Biochemist: The target is ribosomal protein S8 from Agaricomycetes: MPLPHDLCSQLQNAFRARNARVAVHHSTQNLGILGILLRSGFISSVTRGTFAAPDPAAFHRVSDSQKRIWADLKYRDDLPVLNDMELISKPSHRVFMDLSEIRLICSGRRAQTVKPLGMGEVAVVRTKEKEHEWLEAREALALKLSGEVICRAR

The starting binder is a nanobody, numbered sequentially: QVQLVESGGGLVQAGGSLRLSCAASGRTDSVFNVGWFRQAQGKEREFVATIRLVLGRTYYTNSVKGRFTISRDDATNTVYLQMNSLKPEDTAIYYCAATLTLRPDPYLRAENVDYWGQGTQVTVSS

Predicted complex (target, then binder):
């Protein structure tokens, strides 16, 4: 199973290159992460397609390995809205946080080995609640849900 | 191709309830949102409610919050709009709508809808 690390690198590289859009592997995890980035204002749209283009009709006609999610990248005054994105939880060392730990990083304090979230920085949390599987850290606090802290973006 | 078929419209007394259904068929795995618009006679089509199929979030226009509930049955690929405490102002043709692109706005815009149903009439008498 591809790890979120590939997504973080692909997004950072695409923004640094000033690309208009980026294609990533189609997976429920990548959809969840991109949905949070969209909701947080880092990207402007998400569309299914193929390795060649955003194309929802063609999406159905290709093999799973050729399926992609396309994200339109967002720029303000010709500067990338997303500057950095990195994995927090890795297969070699998973990072799970309870509510008090998530509250710490949202309020300017360290929790475990994770630095506090800065101004405009978000963290993606994966919970066990099927209706709230993917949340931003502050959203997770509001819903009193906790889980694996997947990545951070600023 | 996605086909949307609405049902459940009709005539109801003020204060009553109706449940609208939108059955989706065809190549639905590329759909991100399913929602409802309505159009009263002489007015523009307006957004009512939507459900995002990926993250499961729902959004409602202010005039229906607390009265209408949108939900989805994954097994039948059907989206429902439960309409309670109906008012004469809710009288309209209700259209099911589907979108293939996920956008930041919490509501749907008619210009961004990729597929429309044929509509079902809801009439609320006083």
């Amino acid at each position: 199973m591809p790890l979120p690390h590939d997504l973080c690198s692909q997004l950072q590289n695409a923004f640094r290159a000033r690309n208009a859009r980026v294609a990533v592997h189609h997976s429920t995890q990548n959809l969840g992460i991109l949905g949070i980035l969209l909701r947080s204002g880092f990207i402007s749209s998400v569309t299914r397609g193929t390795f060649a283009a955003p194309d929802p009709a063609a999406f159905h006609r290709v093999s799973d390995s050729q399926k992609r999610i396309w994200a339109d990248l967002k720029y303000r005054d010709d500067l990338p809205v997303l500057n950095d994105m990195e994995l927090i939880s890795k297969p070699s060392h998973r990072v799970f946080m309870d509510l008090s730990e998530i509250r710490l990083i949202c309020s300017g304090r360290r929790a475990q080995t994770v630095k506090p979230l800065g101004m405009g920085e978000v963290a993606v949390v994966r919970t066990k609640e099927k209706e709230h599987e993917w949340l931003e850290a502050r959203e997770a606090l509001a819903l009193k849900l906790s889980g694996e802290v997947i990545c951070r973006a600023r | 191709q996605v086909q949307l078929v609405e049902s459940g419209g009709g005539l109801v007394q003020a204060g009553g309830s109706l449940r609208l259904s939108c059955a989706a068929s065809g190549r639905t795995d590329s759909v991100f949102n399913v929602g409802w618009f309505r159009q009263a006679q002489g007015k523009e089509r307006e957004f009512v409610a939507t459900i995002r199929l990926v993250l499961g979030r729902t959004y409602y226009t202010n005039s229906v919050k607390g009265r209408f509930t949108i939900s989805r049955d994954d097994a039948t690929n059907t989206v429902y709009l439960q309409m309670n405490s109906l008012k004469p102002e809710d009288t309209a043709i209700y259209y099911c709508a589907a979108t293939l692109t996920l956008r930041p706005d919490p509501y749907l815009r008619a210009e961004n809808v990729d597929y429309w149903g044929q509509g079902t009439q809801v009439t609320v008498s006083s």

Structural biologist: The structures and binding effects are all model predictions, so experiments might show something different.

Biochemist: The first trial is R27L, in the binder's CDR1. What does the arginine touch?

Structural biologist: It rests on target H60, hydrogen-bonds to it through the backbone, and sits near target R61. The swap is predicted to bind more tightly and is kept. Leucine lies against target A57 and H60, and probably relieves repulsion from R61.

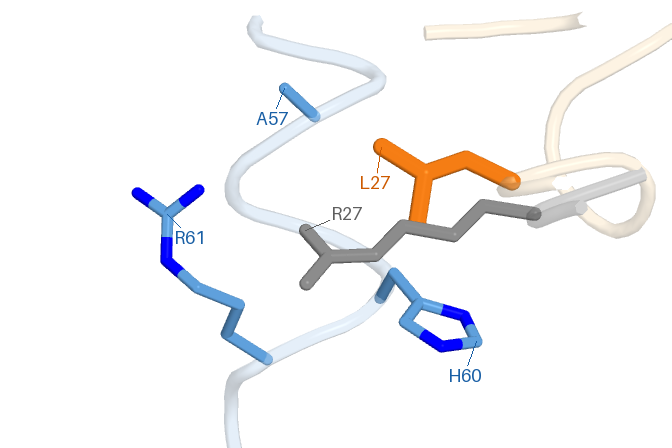
R27L near target A57, H60 and R61, with the old side chain gray, the new one orange and target residues blue. Each close-up shows one of several predicted models, with close polar atoms joined by dashes; the text counts only contacts that most of the models share.

Biochemist: What about L27R/L100E?

Structural biologist: L27 covers target A57 and H60, while L100, in CDR3, touches target P56. Predicted affinity falls. Glutamate still reaches P56, but arginine is back beside R61. Renewed repulsion is plausible, though both swaps could contribute.

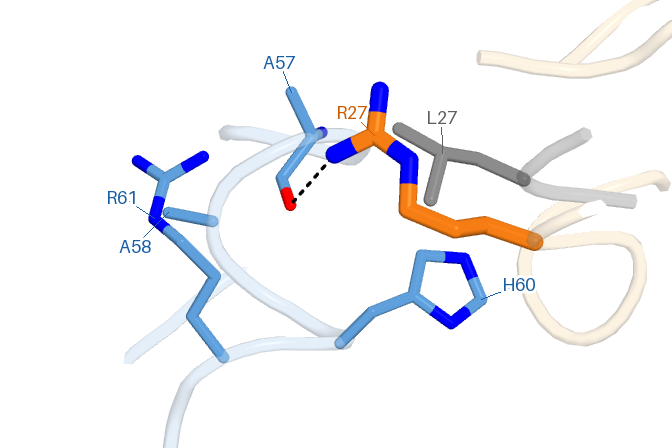
L27R with target A57, A58, H60 and R61.

Biochemist: And L100E paired with F32L?

Structural biologist: Besides L100 on P56, this changes CDR1's F32, which nestles among target L31, V46, T47 and R48. Predicted binding is reduced. E100 keeps its contact, while L32 reaches only L31, suggesting that leucine underfills the site.

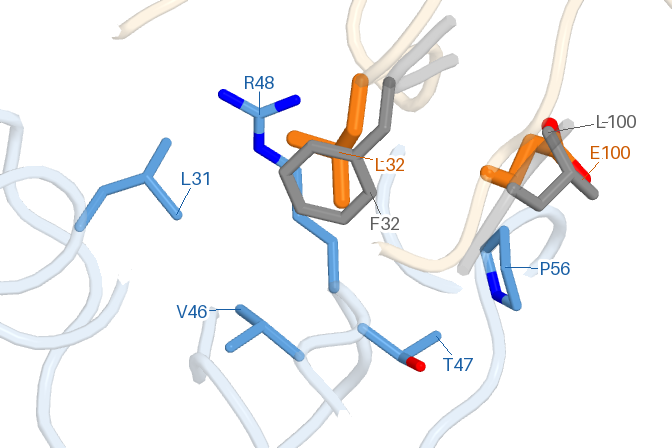
F32L/L100E with target L31, V46, T47, R48 and P56.

Biochemist: What does D29M do in CDR1?

Structural biologist: The aspartate leans on target F59 and H60, hydrogen-bonds to H60, and bonds through its backbone to target R48. The variant is predicted to bind far more weakly. Methionine makes no stable contact, the pose moves, and binder L55 leaves target G35 and W134. The aspartate may help anchor the loop.

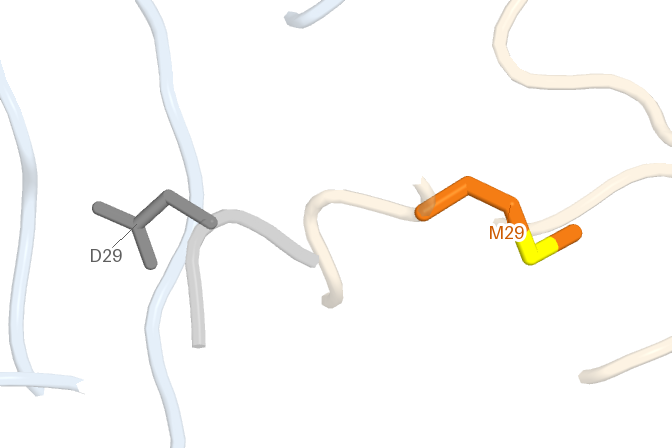
D29M, with the old binder laid onto the new pose and no target residue close enough to draw.

Biochemist: Next is V31I/R103S.

Structural biologist: V31, in CDR1, only grazes target R48, and R103, in CDR3, brushes target L38 and S44. The pair is expected to reduce affinity. Both replacements keep those faint contacts, so the interface offers no explanation.

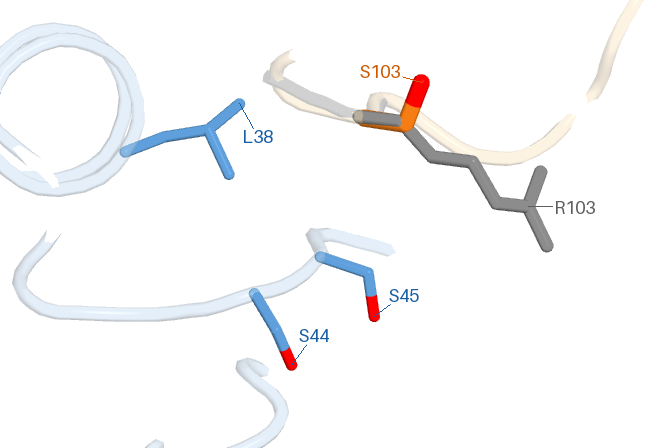
R103S with target L38, S44 and S45.

Biochemist: How about T101V/Y107A, both in CDR3?

Structural biologist: T101 hydrogen-bonds to target T47, and Y107 has no regular partner on the target. Predicted binding is improved, and both swaps join R27L in the best design so far. Valine gives up the hydrogen bond and skims target S45, V46 and T47, while alanine makes no lasting contact. Binder R57 now rests against target R39, but binder L55 loses G35 and W134. These changes don't clearly account for the gain, and neither swap can be credited alone.

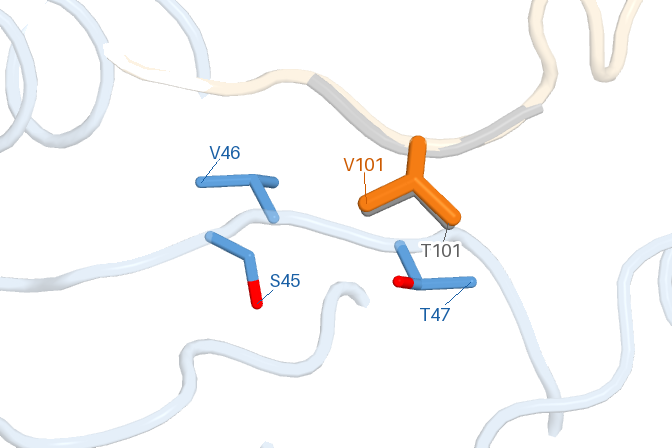
T101V with target S45, V46 and T47.

Biochemist: What happens with G56N, in CDR2?

Structural biologist: The glycine has no consistent target contact. Predicted binding is essentially unchanged, so glycine stays. Asparagine just reaches target K130 and E131, probably too lightly to matter.

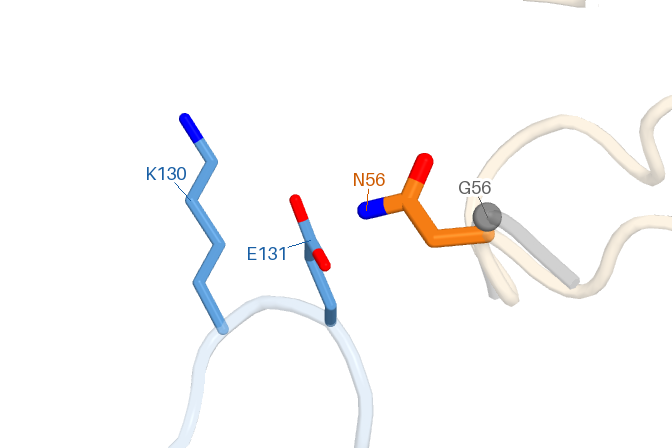
G56N with target K130 and E131.

Biochemist: And G56N/L100E together?

Structural biologist: That replaces the same glycine and the leucine on target P56. Predicted affinity again holds about level, and neither swap is kept. N56 grazes K130 and E131, and E100 touches P56. Since G56N alone changes little, L100E looks roughly neutral here, perhaps because glutamate's methylene groups can also lie against proline.

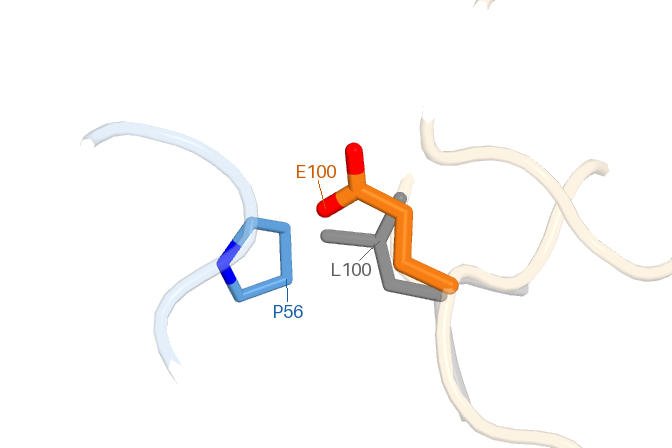
L100E with target P56.

Biochemist: What about V31Y?

Structural biologist: This is the binder valine at the fringe of target R48. Predicted affinity falls sharply. No reliable binding arrangement emerges, so I can't describe new contacts. The ring may be too bulky here, which would fit the milder loss in the pair containing isoleucine.

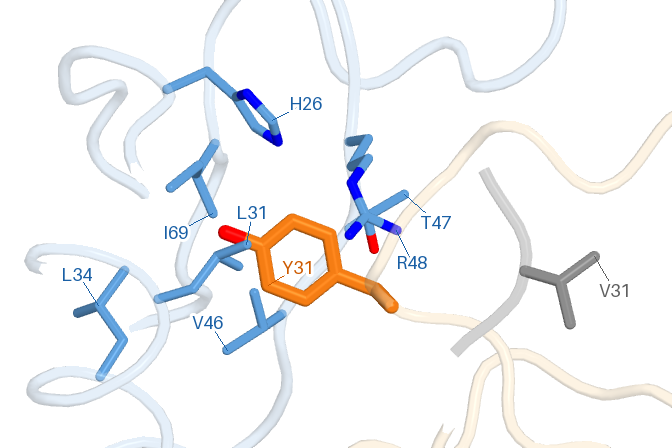
V31Y laid onto the earlier design's pose, with target residues including L31, V46, T47 and R48.

Biochemist: How does D29S fare?

Structural biologist: It replaces the aspartate that meets target R48, F59 and H60. The swap is expected to reduce affinity greatly. Serine keeps the hydrogen bonds to R48 and H60, but no longer nestles against F59 and H60. Both serine and methionine remove a negative charge, which may matter near the target's basic residues.

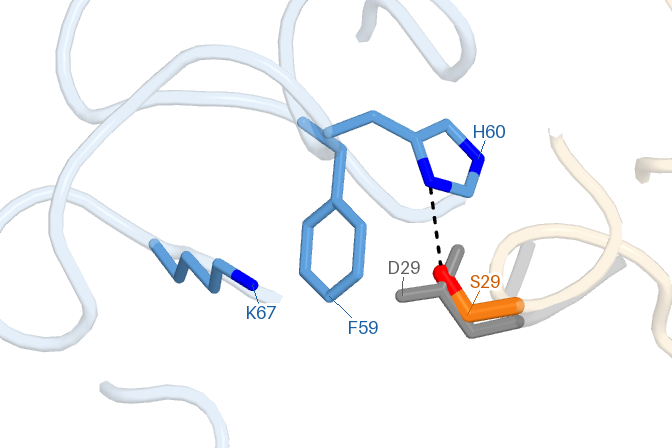
D29S with target F59, H60 and K67.

Biochemist: And next door, S30K?

Structural biologist: Binder S30 sits against target P56 and hydrogen-bonds to its backbone. The variant is predicted to bind much more weakly. Lysine touches P56 and H60 and gains a backbone hydrogen bond to R48, but loses the bond to P56. A long, positive side chain probably suits this arginine-flanked patch poorly.

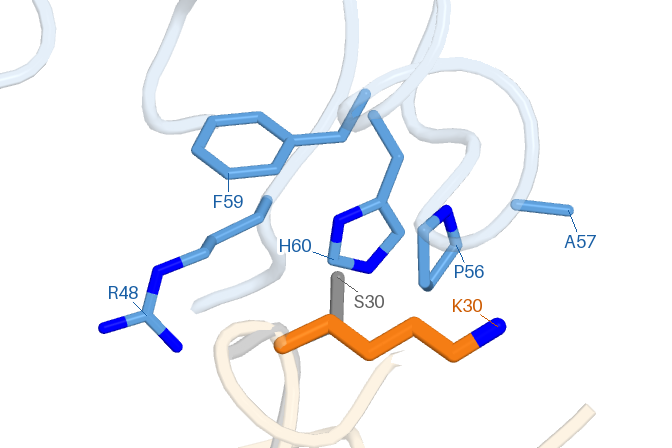
S30K with target R48, P56, A57, F59 and H60.

Biochemist: Then there is L27R/R103Y.

Structural biologist: L27 lies on target A57 and H60, and R103 is in slight contact with target L38 and S44. Predicted binding is reduced. Tyrosine settles against target S45, while R27 loses A57 and approaches R61. That fits the earlier suggestion of repulsion, although tyrosine's share is unknown.

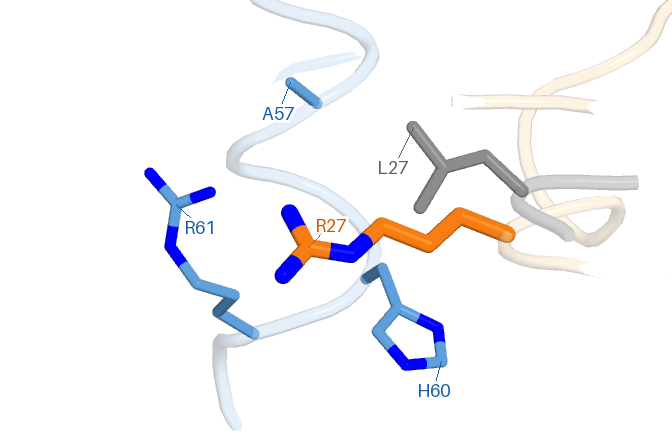
L27R with target A57, H60 and R61.

Biochemist: What about L27F/R103K at those same positions?

Structural biologist: The starting contacts are the same, and predicted affinity stays about where it is, so the pair is not adopted. Phenylalanine spreads across target P56, A57 and H60, while lysine skims L38, S44 and S45. Position 27 seems to accept either hydrophobic residue, with no evident reward for the extra contact.

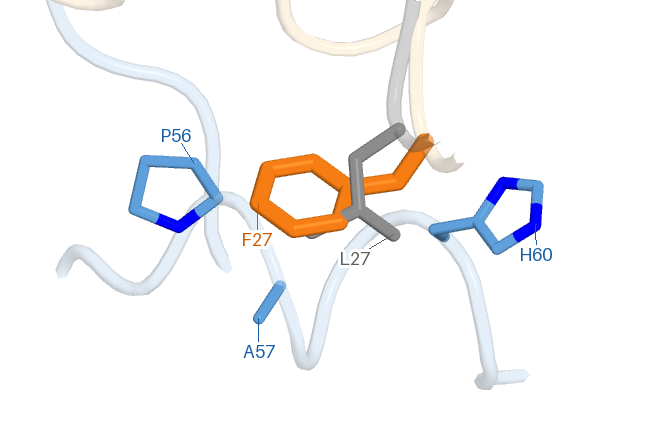
L27F with target P56, A57 and H60.

Biochemist: How about F32K/R57K?

Structural biologist: F32 occupies the site formed by target L31, V46, T47 and R48. R57, in CDR2, forms a salt bridge with target E139 and rests against the like-charged R39. Predicted affinity drops steeply, and the binder has no dependable pose. Putting a charge in the phenylalanine's largely nonpolar site could be costly, but so could altering the salt bridge.

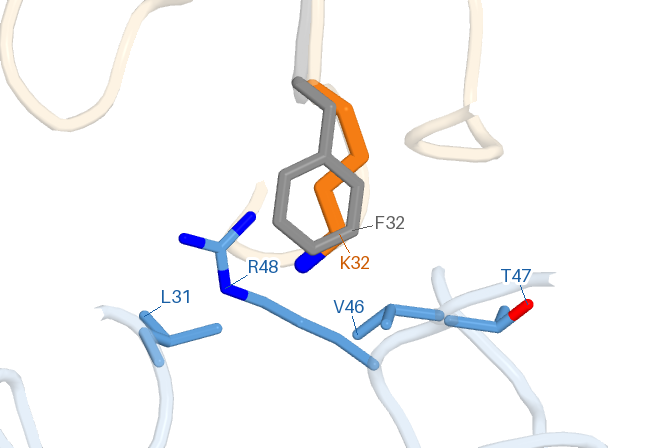
F32K laid onto the earlier design's pose, with target L31, V46, T47 and R48.

Biochemist: And F32W alone?

Structural biologist: It changes that same ring among L31, V46, T47 and R48. Predicted binding is greatly reduced. Tryptophan adds a hydrogen bond to the backbone of target V46 but loses T47. Alongside the leucine and lysine variants, this suggests a site closely matched to phenylalanine.

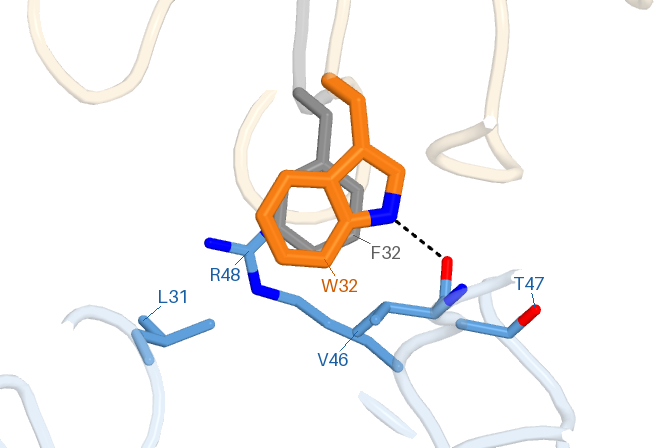
F32W with target L31, V46, T47 and R48.

Biochemist: What does R52D/L100E do?

Structural biologist: R52, in CDR2, is just within reach of target R39, and L100 touches target P56. The pair is expected to enhance affinity and is carried forward. D52 only grazes R39, and E100 stays on P56. Binder L55 gains target G35 and I36, and binder S30 hydrogen-bonds to H60, while binder D29 loses its H60 bond and F59 contact. Reversing the charge near R39 may help, given that L100E looked neutral earlier, but R52D is never tried alone.

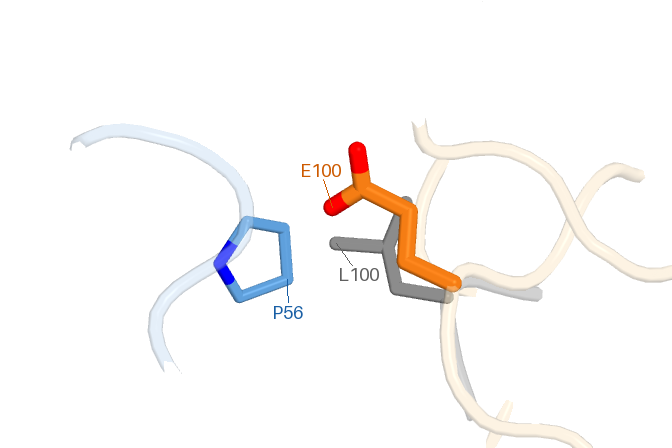
L100E with target P56.

Biochemist: And V101F?

Structural biologist: The valine lightly touches the target strand at S45, V46 and T47. Predicted affinity falls. Phenylalanine makes the same marginal contacts, so they don't explain the loss.

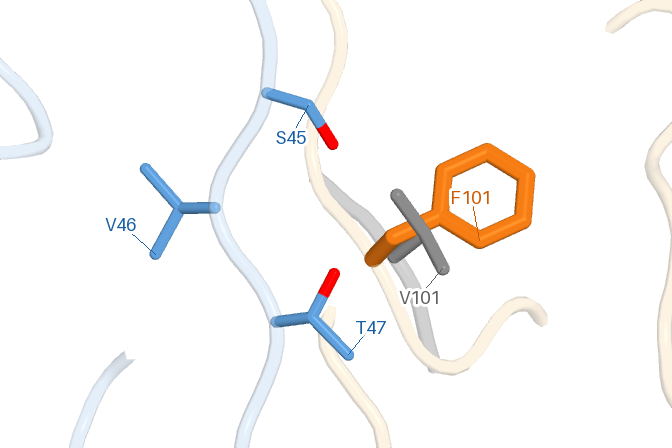
V101F with target S45, V46 and T47.

Biochemist: Which design comes out best overall?

Structural biologist: The one carrying R27L/R52D/L100E/T101V/Y107A. It has a confidently modelled interface and is predicted to bind far more tightly than the starting nanobody.

Its sequence is: QVQLVESGGGLVQAGGSLRLSCAASGLTDSVFNVGWFRQAQGKEREFVATIDLVLGRTYYTNSVKGRFTISRDDATNTVYLQMNSLKPEDTAIYYCAATEVLRPDPALRAENVDYWGQGTQVTVSS

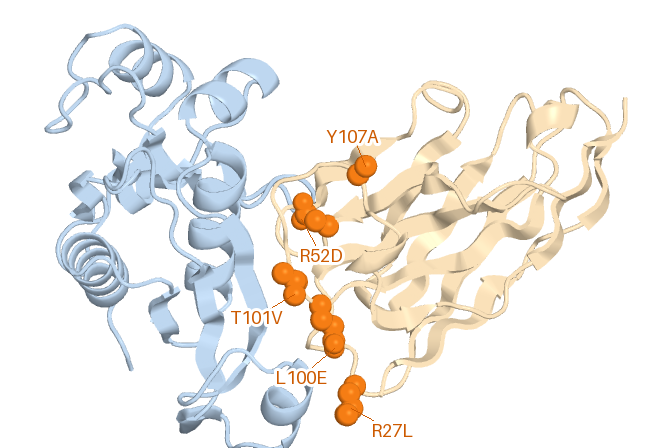
The final complex, with the target pale blue, the binder pale orange and side chains that differ from the start as orange spheres.

Biochemist: So what does this target want from a binder?

Structural biologist: In CDR1, the predictions favor phenylalanine at 32 against target L31 and the V46 to R48 strand, aspartate at 29 with its backbone bonded to target R48, and a small serine at 30 beside target P56 and H60. Position 27 suits a hydrophobic residue against H60.

In CDR2, binder V54 covers target L31, binder L55 meets target G35, I36 and W134, and binder R57 pairs with target E139. In CDR3, binder L102 lies against target L38 and V46 and shares a backbone hydrogen bond with V46, while binder P104 touches target S44. These contacts carry the rest of the modelled interface, though none of those binder residues is varied alone. D52 with E100, and V101 with A107, are favored as pairs.

The predictions argue against positive charge at binder positions 27 and 30, losing the aspartate at 29, resizing the ring at 32, and placing aromatic bulk at 31 or 101.